# Minibinder against a thioredoxin family protein: mutant log

The target is a thioredoxin family protein from a Gammaproteobacteria bacterium; the sequence shown may be one domain of it. The binder is a minibinder of 86 residues.

Target sequence: MSRCAPPAGSDAPEVEVLIIGRGEAAERLKKRLNCAAGALGLRLTLEHLRDDVRAAELGARRGPLVLLNGIPIADGAEPVETIQARLHLAHEGEES

Starting binder sequence: NKPAKIDKKLEKKLAKELRKELKKLKKKMKKAGKKGSDIEAAKEALKIARKVMRKESGVDVSKFSKADRRRFIYILINIYALIFLN

Modelled complex:
């Protein structure tokens, strides 16, 4: 799709995110997240938490969740452009 | 130095002012033929949010603790989604 920019190169700013959840829904969310990051020129480093108890404590009770420094930026319901806006706000706000 | 804090009073004022200012931004972007999902709207929203924080708290957002800066961004993300992303 012409809207999904290619992944950022090794020189791009790195962003660490936590993906919480399991299965196909988490994988689809990861793909949308990578697409959003590519559009922003960011290189993602992903940590994946699959422990259900810990996931529930972090708010992933209804499916997968992506956190950037504790801030929820994506779940299974959001389109790529919403994730892109949230990722931008979280990344640029953190850089302050 | 002790970091500034976001209490419930400040949180309510931030949410109120952000709704007001982001509605103005949405109207401006719509006149320019841009969608609320555009990255340009998000970039402007962040600039506006930082100005609102300085106005309502008297200090720059950088003076808040890491936890409170994250809370500020969470508030912004939620209001932005409400106004721009349905």
């Amino acid at each position: 799709m012409s809207r999904c920019a290619p992944p950022a190169g090794s020189d791009a700013p790195e962003v660490e995110v936590l993906i919480i959840g399991r299965g196909e829904a988490a994988e689809r969310l990861k793909k949308r997240l990578n697409c959003a990051a590519g559009a922003l020129g960011l290189r993602l480093t992903l940590e994946h938490l699959r422990d259900d108890v810990r996931a529930a404590e972090l708010g992933a009770r209804r499916g997968p969740l992506v956190l950037l420094n504790g801030i929820p930026i994506a779940d299974g319901a959001e389109p790529v452009e919403t994730i892109q806006a949230r990722l931008h706000l979280a990344h640029e706000g953190e850089e302050s | 130095n002790k970091p500034a804090k976001i209490d419930k009073k400040l949180e309510k004022k931030l949410a109120k002012e952000l709704r007001k200012e982001l509605k103005k931004l949405k109207k401006k972007m719509k006149k320019a033929g841009k969608k609320g999902s555009d990255i340009e709207a998000a970039k402007e929203a962040l600039k506006i949010a930082r100005k609102v924080m300085r106005k309502e708290s008297g200090v720059d957002v950088s003076k808040f603790s890491k936890a409170d800066r994250r809370r500020f961004i969470y508030i912004l993300i939620n209001i932005y989604a409400l106004i721009f992303l349905n």

The site on the target is mostly helical. It runs along T82, Q84, A85, R86, H88, L89, A90, E92, G93 and E94, with L40 on another helix. Beside it lie the strand residues I71 and P72 and the loop residues N69 and S96. The surface is mixed: L40, I71, P72, A85, L89 and A90 offer greasy contact, R86 carries positive charge, E92 and E94 carry negative charge, and H88 can both pack and hydrogen-bond.

Structures and binding outcomes on this page all come from a prediction model, not from measurement, and real binding may differ. Each mutant is compared with the parent sequence, meaning the best design so far. For the starting binder, the model finds no placement on the target that can be trusted, so its residues are described by position and chemistry only.

## 1. I73→Y with Y80→F

Both swaps sit on the binder's third helix. I73 is a greasy, branched side chain, and Y80 is an aromatic ring with a hydroxyl. The first swap brings in a larger aromatic, while the second removes only the hydroxyl. What either old residue touches is uncertain.

Once I73→Y and Y80→F are introduced, the predicted interaction between this binder and the target weakens. The parent sequence stays as it is. The mutant has no reliable placement either, so there are no contacts to explain the loss. The extra bulk at 73 or the missing hydroxyl at 80 could be responsible, and the pair does not separate them.

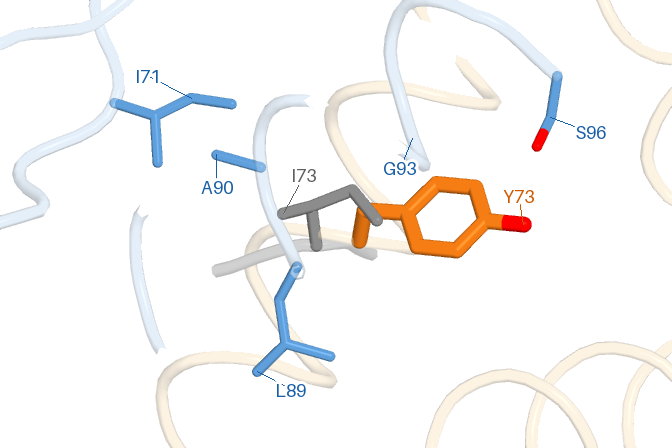
Close-up of I73→Y, with the old side chain in gray, the new one in orange and target residues I71, L89, A90, G93 and S96 in blue. Dashes in these pictures mark polar contacts in a single prediction; the text follows the consensus of the predictions, so the two can differ.

## 2. I77→D

I77 is also on the third helix, one turn beyond I73. It is a hydrophobic side chain, and the swap puts a negatively charged one in its place. Its partners on the target are not settled in the parent sequence.

Note on I77→D: predicted binding goes down. The parent sequence is kept. The mutant's placement is as doubtful as its parent's, so the evidence is only chemical. A likely reason is that a charged group is costly to bury where a greasy one may be wanted.

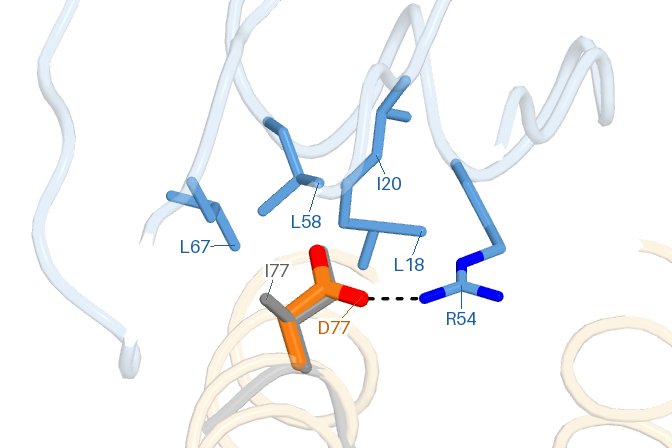
Close-up of I77→D, with the old binder laid onto the new pose and target residues L18, I20, R54, L58 and L67 drawn.

## 3. K43→Y with R50→M

These two swaps are on the binder's second helix. K43 and R50 are both long and positively charged. Tyrosine and methionine are uncharged, so the mutant loses two positive charges at once. No dependable contact can be assigned to either old residue.

If K43→Y and R50→M go ahead, the parent sequence is predicted to be the better binder of the target, and it remains in place. The new side chains have no trustworthy contacts. Lost positive charge may matter, since the site includes the acidic residues E92 and E94, but the two positions cannot be told apart here.

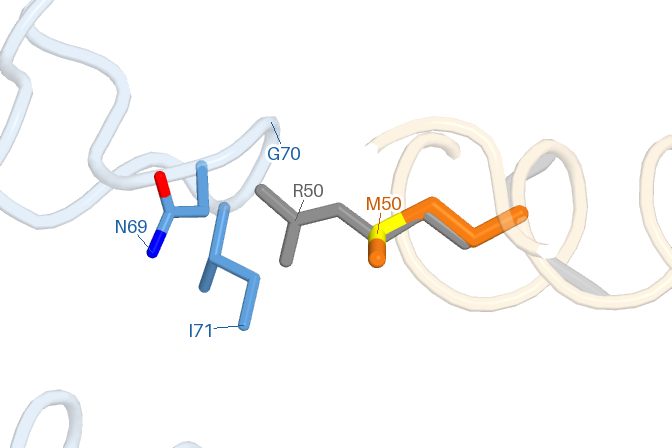
Close-up of R50→M, with the old binder laid onto the new pose and target residues N69, G70 and I71 drawn.

## 4. D60→S

D60 lies in the loop between the second and third helices. The swap trades a negative charge for a small, neutral, polar side chain. Nothing on the target can be named as a partner of D60.

It is D60→S whose consequences for binding are reported here: binding is predicted to hold, at about the same level. The parent sequence is not replaced. S60 has no identifiable partner either. The simplest inference is that this loop position has little to do with the target.

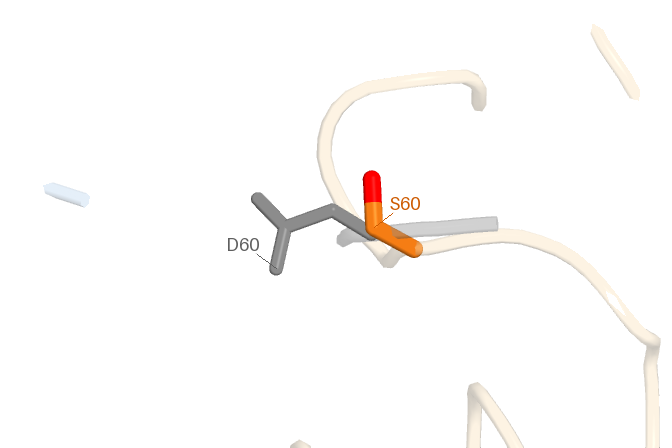
Close-up of D60→S, with no target residue close enough to be drawn.

## 5. R50→V

This mutant returns to R50 on the second helix, now alone. Valine is short, branched and greasy, so both the reach and the positive charge of arginine disappear. The contacts of R50 in the parent sequence are still unresolved.

If R50→V were made, binding of this binder to the target would probably be compromised, according to the prediction. The parent sequence carries on unchanged. V50 has no dependable contact to examine. The loss fits the idea that a positive charge is useful at 50, although the shorter side chain could also count.

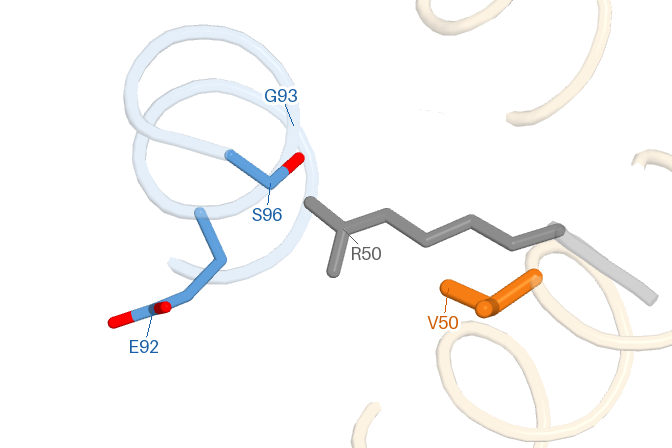
Close-up of R50→V, with target residues E92, G93 and S96 drawn.

## 6. R50→K

The same position is swapped again, this time to lysine. The side chain stays long and positively charged, but its end group is simpler than that of arginine. As before, R50 has no contact that can be stated with confidence.

Bearing the R50→K substitution, the binder is predicted to bind the target with about the same strength. The parent sequence keeps arginine. Contacts are again unresolved. Across the swaps at 50, the mutant that keeps the positive charge holds its level and the two that lose it do not, which suggests that charge is the feature that matters.

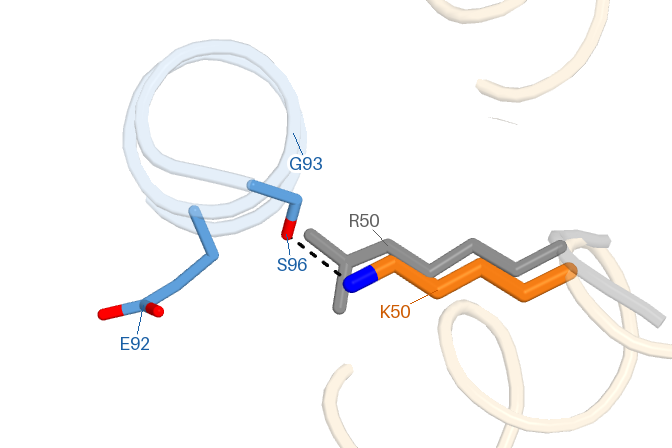
Close-up of R50→K, with target residues E92, G93 and S96 drawn.

## 7. R70→Q

R70 is near the start of the third helix. Glutamine keeps a polar side chain that can hydrogen-bond, but it is shorter and neutral. The partners of R70 are not established at this stage.

Once R70→Q is introduced, the predicted interaction between this binder and the target persists essentially unaltered. The parent sequence stays. With no firm contacts for Q70, the most that can be inferred is that a neutral polar side chain is tolerated here in this background.

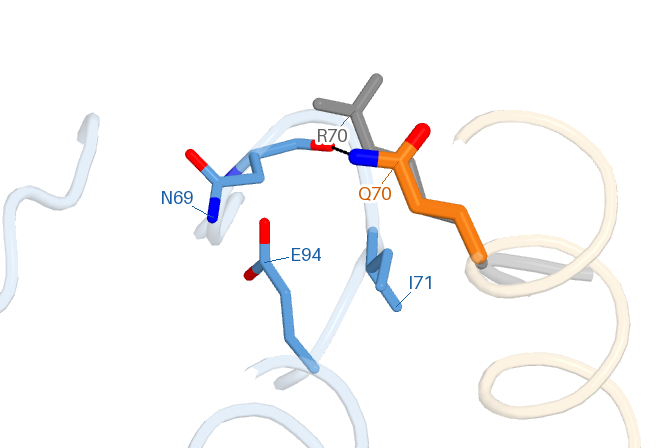
Close-up of R70→Q, with target residues N69, I71 and E94 drawn.

## 8. A42→Y with R70→N

A42 is on the second helix and has a very small side chain; tyrosine is large and aromatic. On the third helix, R70 becomes asparagine, which is polar, neutral and shorter still than glutamine. Neither old residue has a clear partner.

Note on A42→Y and R70→N: predicted binding goes down. The parent sequence keeps A42 and R70. The mutant offers no reliable contacts. Bulk at 42 is one possible cause and the short side chain at 70 is another, and nothing here isolates either.

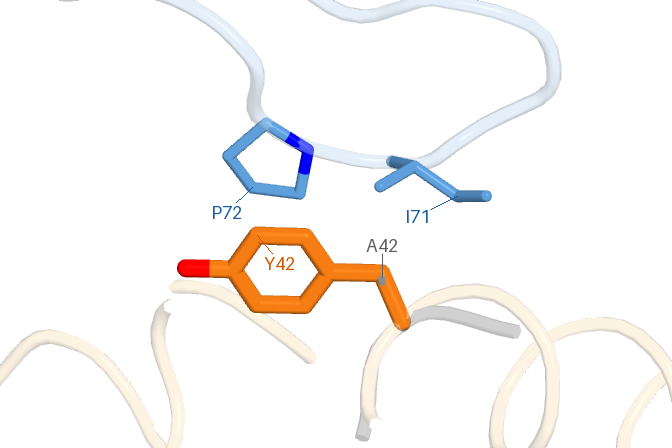
Close-up of A42→Y, with the old binder laid onto the new pose and target residues I71 and P72 drawn.

## 9. A42→Q

Position 42 is swapped again, now by itself. Glutamine is longer than alanine and polar, without the ring of tyrosine. In the parent sequence, the contacts of A42 remain unknown.

If A42→Q goes ahead, the parent sequence is predicted to be outperformed as a binder of the target, and by a wide margin. This mutant becomes the new parent sequence. The model now settles on a confident placement, in which Q42 packs against the target's A85 and H88 and hydrogen-bonds to H88. That polar bond, which alanine's side chain cannot make, is a likely part of the gain.

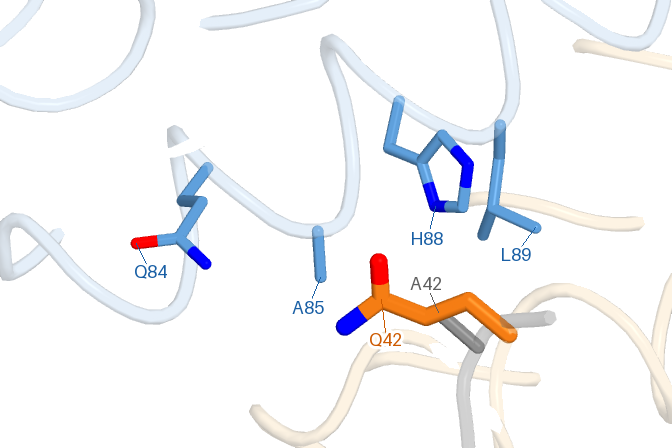
Close-up of A42→Q, with target residues Q84, A85, H88 and L89 drawn.

## 10. Y80→S

Y80, on the third helix, now has a defined role: its ring packs against the target's L89. Serine is small and polar and has no ring to offer.

It is Y80→S whose consequences for binding are reported here: binding is predicted to worsen greatly. The parent sequence keeps Y80. The mutant loses its confident placement altogether, so no new contacts can be listed. The probable reason is the loss of a large aromatic surface against L89.

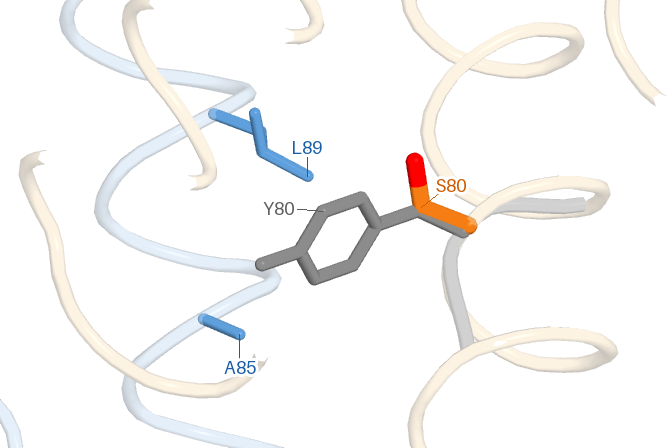
Close-up of Y80→S, with the variant laid onto the earlier design's pose and target residues A85 and L89 drawn.

## 11. K2→N

K2 is in the loop at the very start of the binder and has no lasting contact with the target. The swap removes a positive charge and shortens the side chain.

If K2→N were made, binding of this binder to the target would probably be untouched, or nearly so, by the model's estimate. The parent sequence is retained. N2 makes no steady contact either. Elsewhere, the binder's L46 shifts its packing from L89 to G93 on the target. The small effect fits a residue that sits away from the interface.

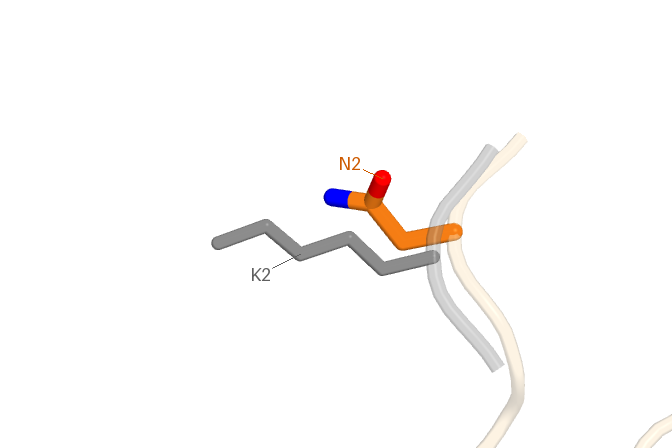
Close-up of K2→N, with no target residue close enough to be drawn.

## 12. S37→E

S37 is in the loop before the second helix, where it packs against the target's E81. Glutamate is longer and negatively charged, so the swap places like charge beside like.

Bearing the S37→E substitution, the binder is predicted to bind the target with about the same strength. The parent sequence keeps S37. E37 still packs against E81, while Q42 gives up its packing on H88 and R70 its hydrogen bond to the backbone of N69. Why these losses cost so little is not clear from the contacts.

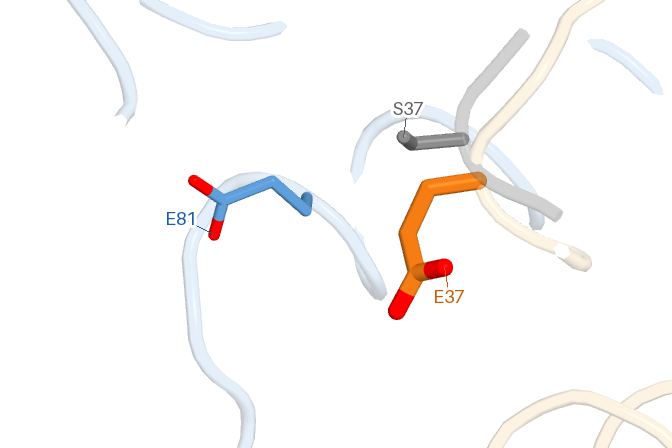
Close-up of S37→E, with target residue E81 drawn.

## 13. D38→S

D38 is the next residue in the same loop and has no steady contact with the target. The swap replaces a negative charge with a small, neutral, polar group.

Once D38→S is introduced, the predicted interaction between this binder and the target strengthens. The mutant becomes the new parent sequence. S38 makes no steady contact, and the packing of Q42 on H88 and the bond from R70 to the backbone of N69 both drop out. The contacts therefore do not explain the improvement.

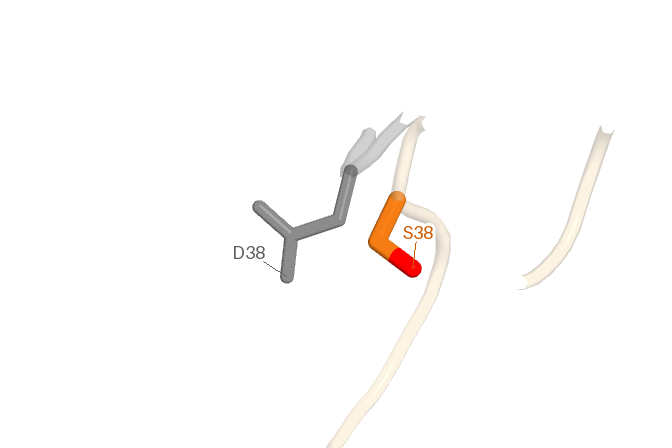
Close-up of D38→S, with no target residue close enough to be drawn.

## 14. I77→D

The swap at 77 is repeated in the current parent sequence, where the role of I77 is visible. It packs against R86, L89 and A90 of the target, in the middle of the helical surface.

Note on I77→D: predicted binding goes down sharply. The parent sequence keeps I77. The mutant has no confident placement, so D77 has no contacts to report. Replacing a greasy side chain with a charged one beside L89 and A90 is the likely cause, in line with the earlier result at this position.

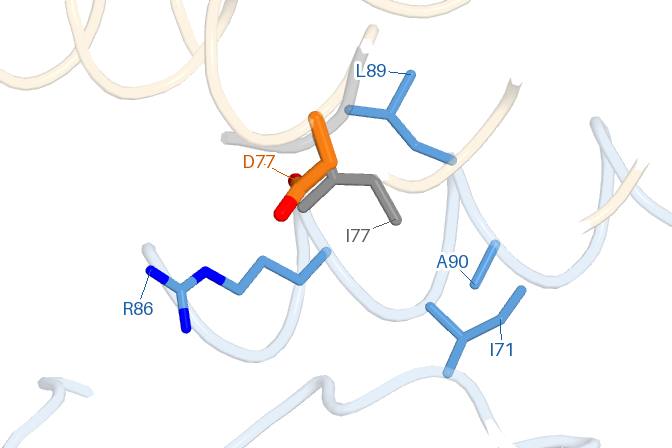
Close-up of I77→D, with the variant laid onto the earlier design's pose and target residues I71, R86, L89 and A90 drawn.

## 15. Y74→H with A81→S

Both swaps are on the third helix. Y74 packs against I71 and P72 of the target, and histidine is a smaller, more polar aromatic. A81 only just reaches R86, and serine adds a hydroxyl at nearly the same size.

If Y74→H and A81→S go ahead, the parent sequence is predicted to be outperformed as a binder of the target. The mutant takes over as the parent sequence. H74 keeps the packing on I71 and P72, S81 gains a hydrogen bond to R86, and R70 no longer packs on I71. The new bond may help, but the swaps arrive together and their shares are unknown.

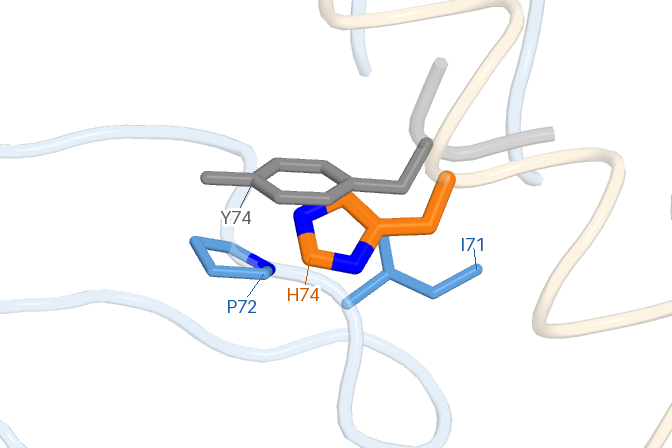
Close-up of Y74→H, with target residues I71 and P72 drawn.

## 16. K35→S with Q42→A

K35 is in the loop before the second helix and has no steady contact with the target; serine removes its charge and length. Q42 packs against A85 and L89 and hydrogen-bonds to H88, and the swap returns it to alanine.

It is K35→S and Q42→A whose consequences for binding are reported here: binding is predicted to worsen greatly. The parent sequence keeps both residues. A42 still packs on A85 and L89 but loses the bond to H88. K43 gains packing on H88 and Y80 on A85, while L46 loses L89 and L85 loses A85. The missing bond is a plausible cause, though K35→S may contribute.

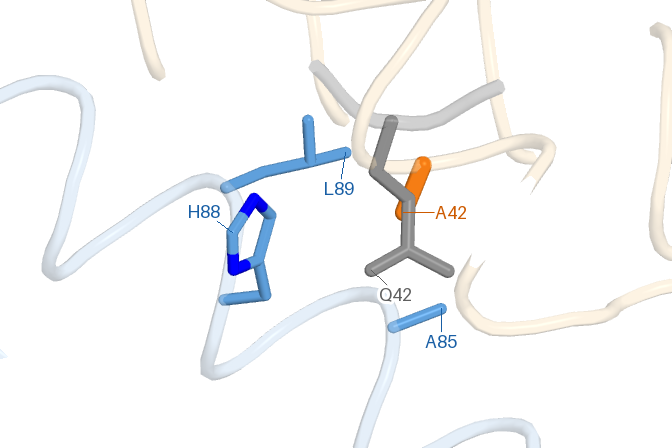
Close-up of Q42→A, with target residues A85, H88 and L89 drawn.

## The best design

The best design is the parent sequence left by mutant 15. It carries A42→Q, D38→S, Y74→H and A81→S, and is predicted to bind far better than the starting binder, with a confident interface.

Final binder sequence: NKPAKIDKKLEKKLAKELRKELKKLKKKMKKAGKKGSSIEAQKEALKIARKVMRKESGVDVSKFSKADRRRFIHILINIYSLIFLN

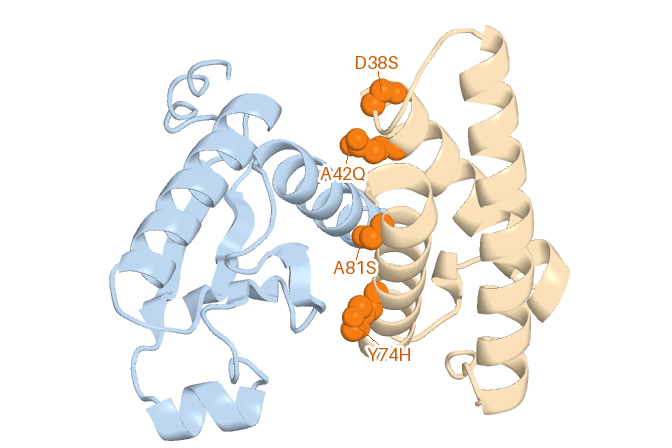
The whole final complex, with the target in pale blue, the binder in pale orange and the side chains that differ from the start as orange spheres.

## What this target wants from a binder

The predictions favor a greasy face on the third helix, set against the target's helical surface. I77 packs on R86, L89 and A90, and needs to stay hydrophobic: aspartate is predicted to do harm in both backgrounds. Y80 packs on L89 and needs its bulk, since serine is far worse; whether its hydroxyl matters is open. I73 packs on I71 and G93, and L85 on T82 and A85. Tyrosine at 73 fares badly, but only alongside a change at 80.

On the second helix, position 42 favors a side chain that can pack on A85 and L89 and also hydrogen-bond to H88. Glutamine does both. Alanine lacks the bond, and tyrosine does poorly in a mutant that also changes R70. Nearby, I39 packs on H88, and L46 on L89 and E92.

The edges suit polar groups. H74 rests on I71 and P72, and S81 bonds to R86, though their separate value is untested. R70 bonds to N69 and forms a salt bridge with E94, yet glutamine there costs little in the starting background, so its charge looks helpful rather than proven. At 50, a positive charge is the safer choice, although no direct contact accounts for it.

What to avoid is charge in the greasy center and small side chains where a ring is packing. Loop positions such as 2, 37 and 60 tolerate change, while D38→S shows that a residue without steady contacts can still shift the prediction.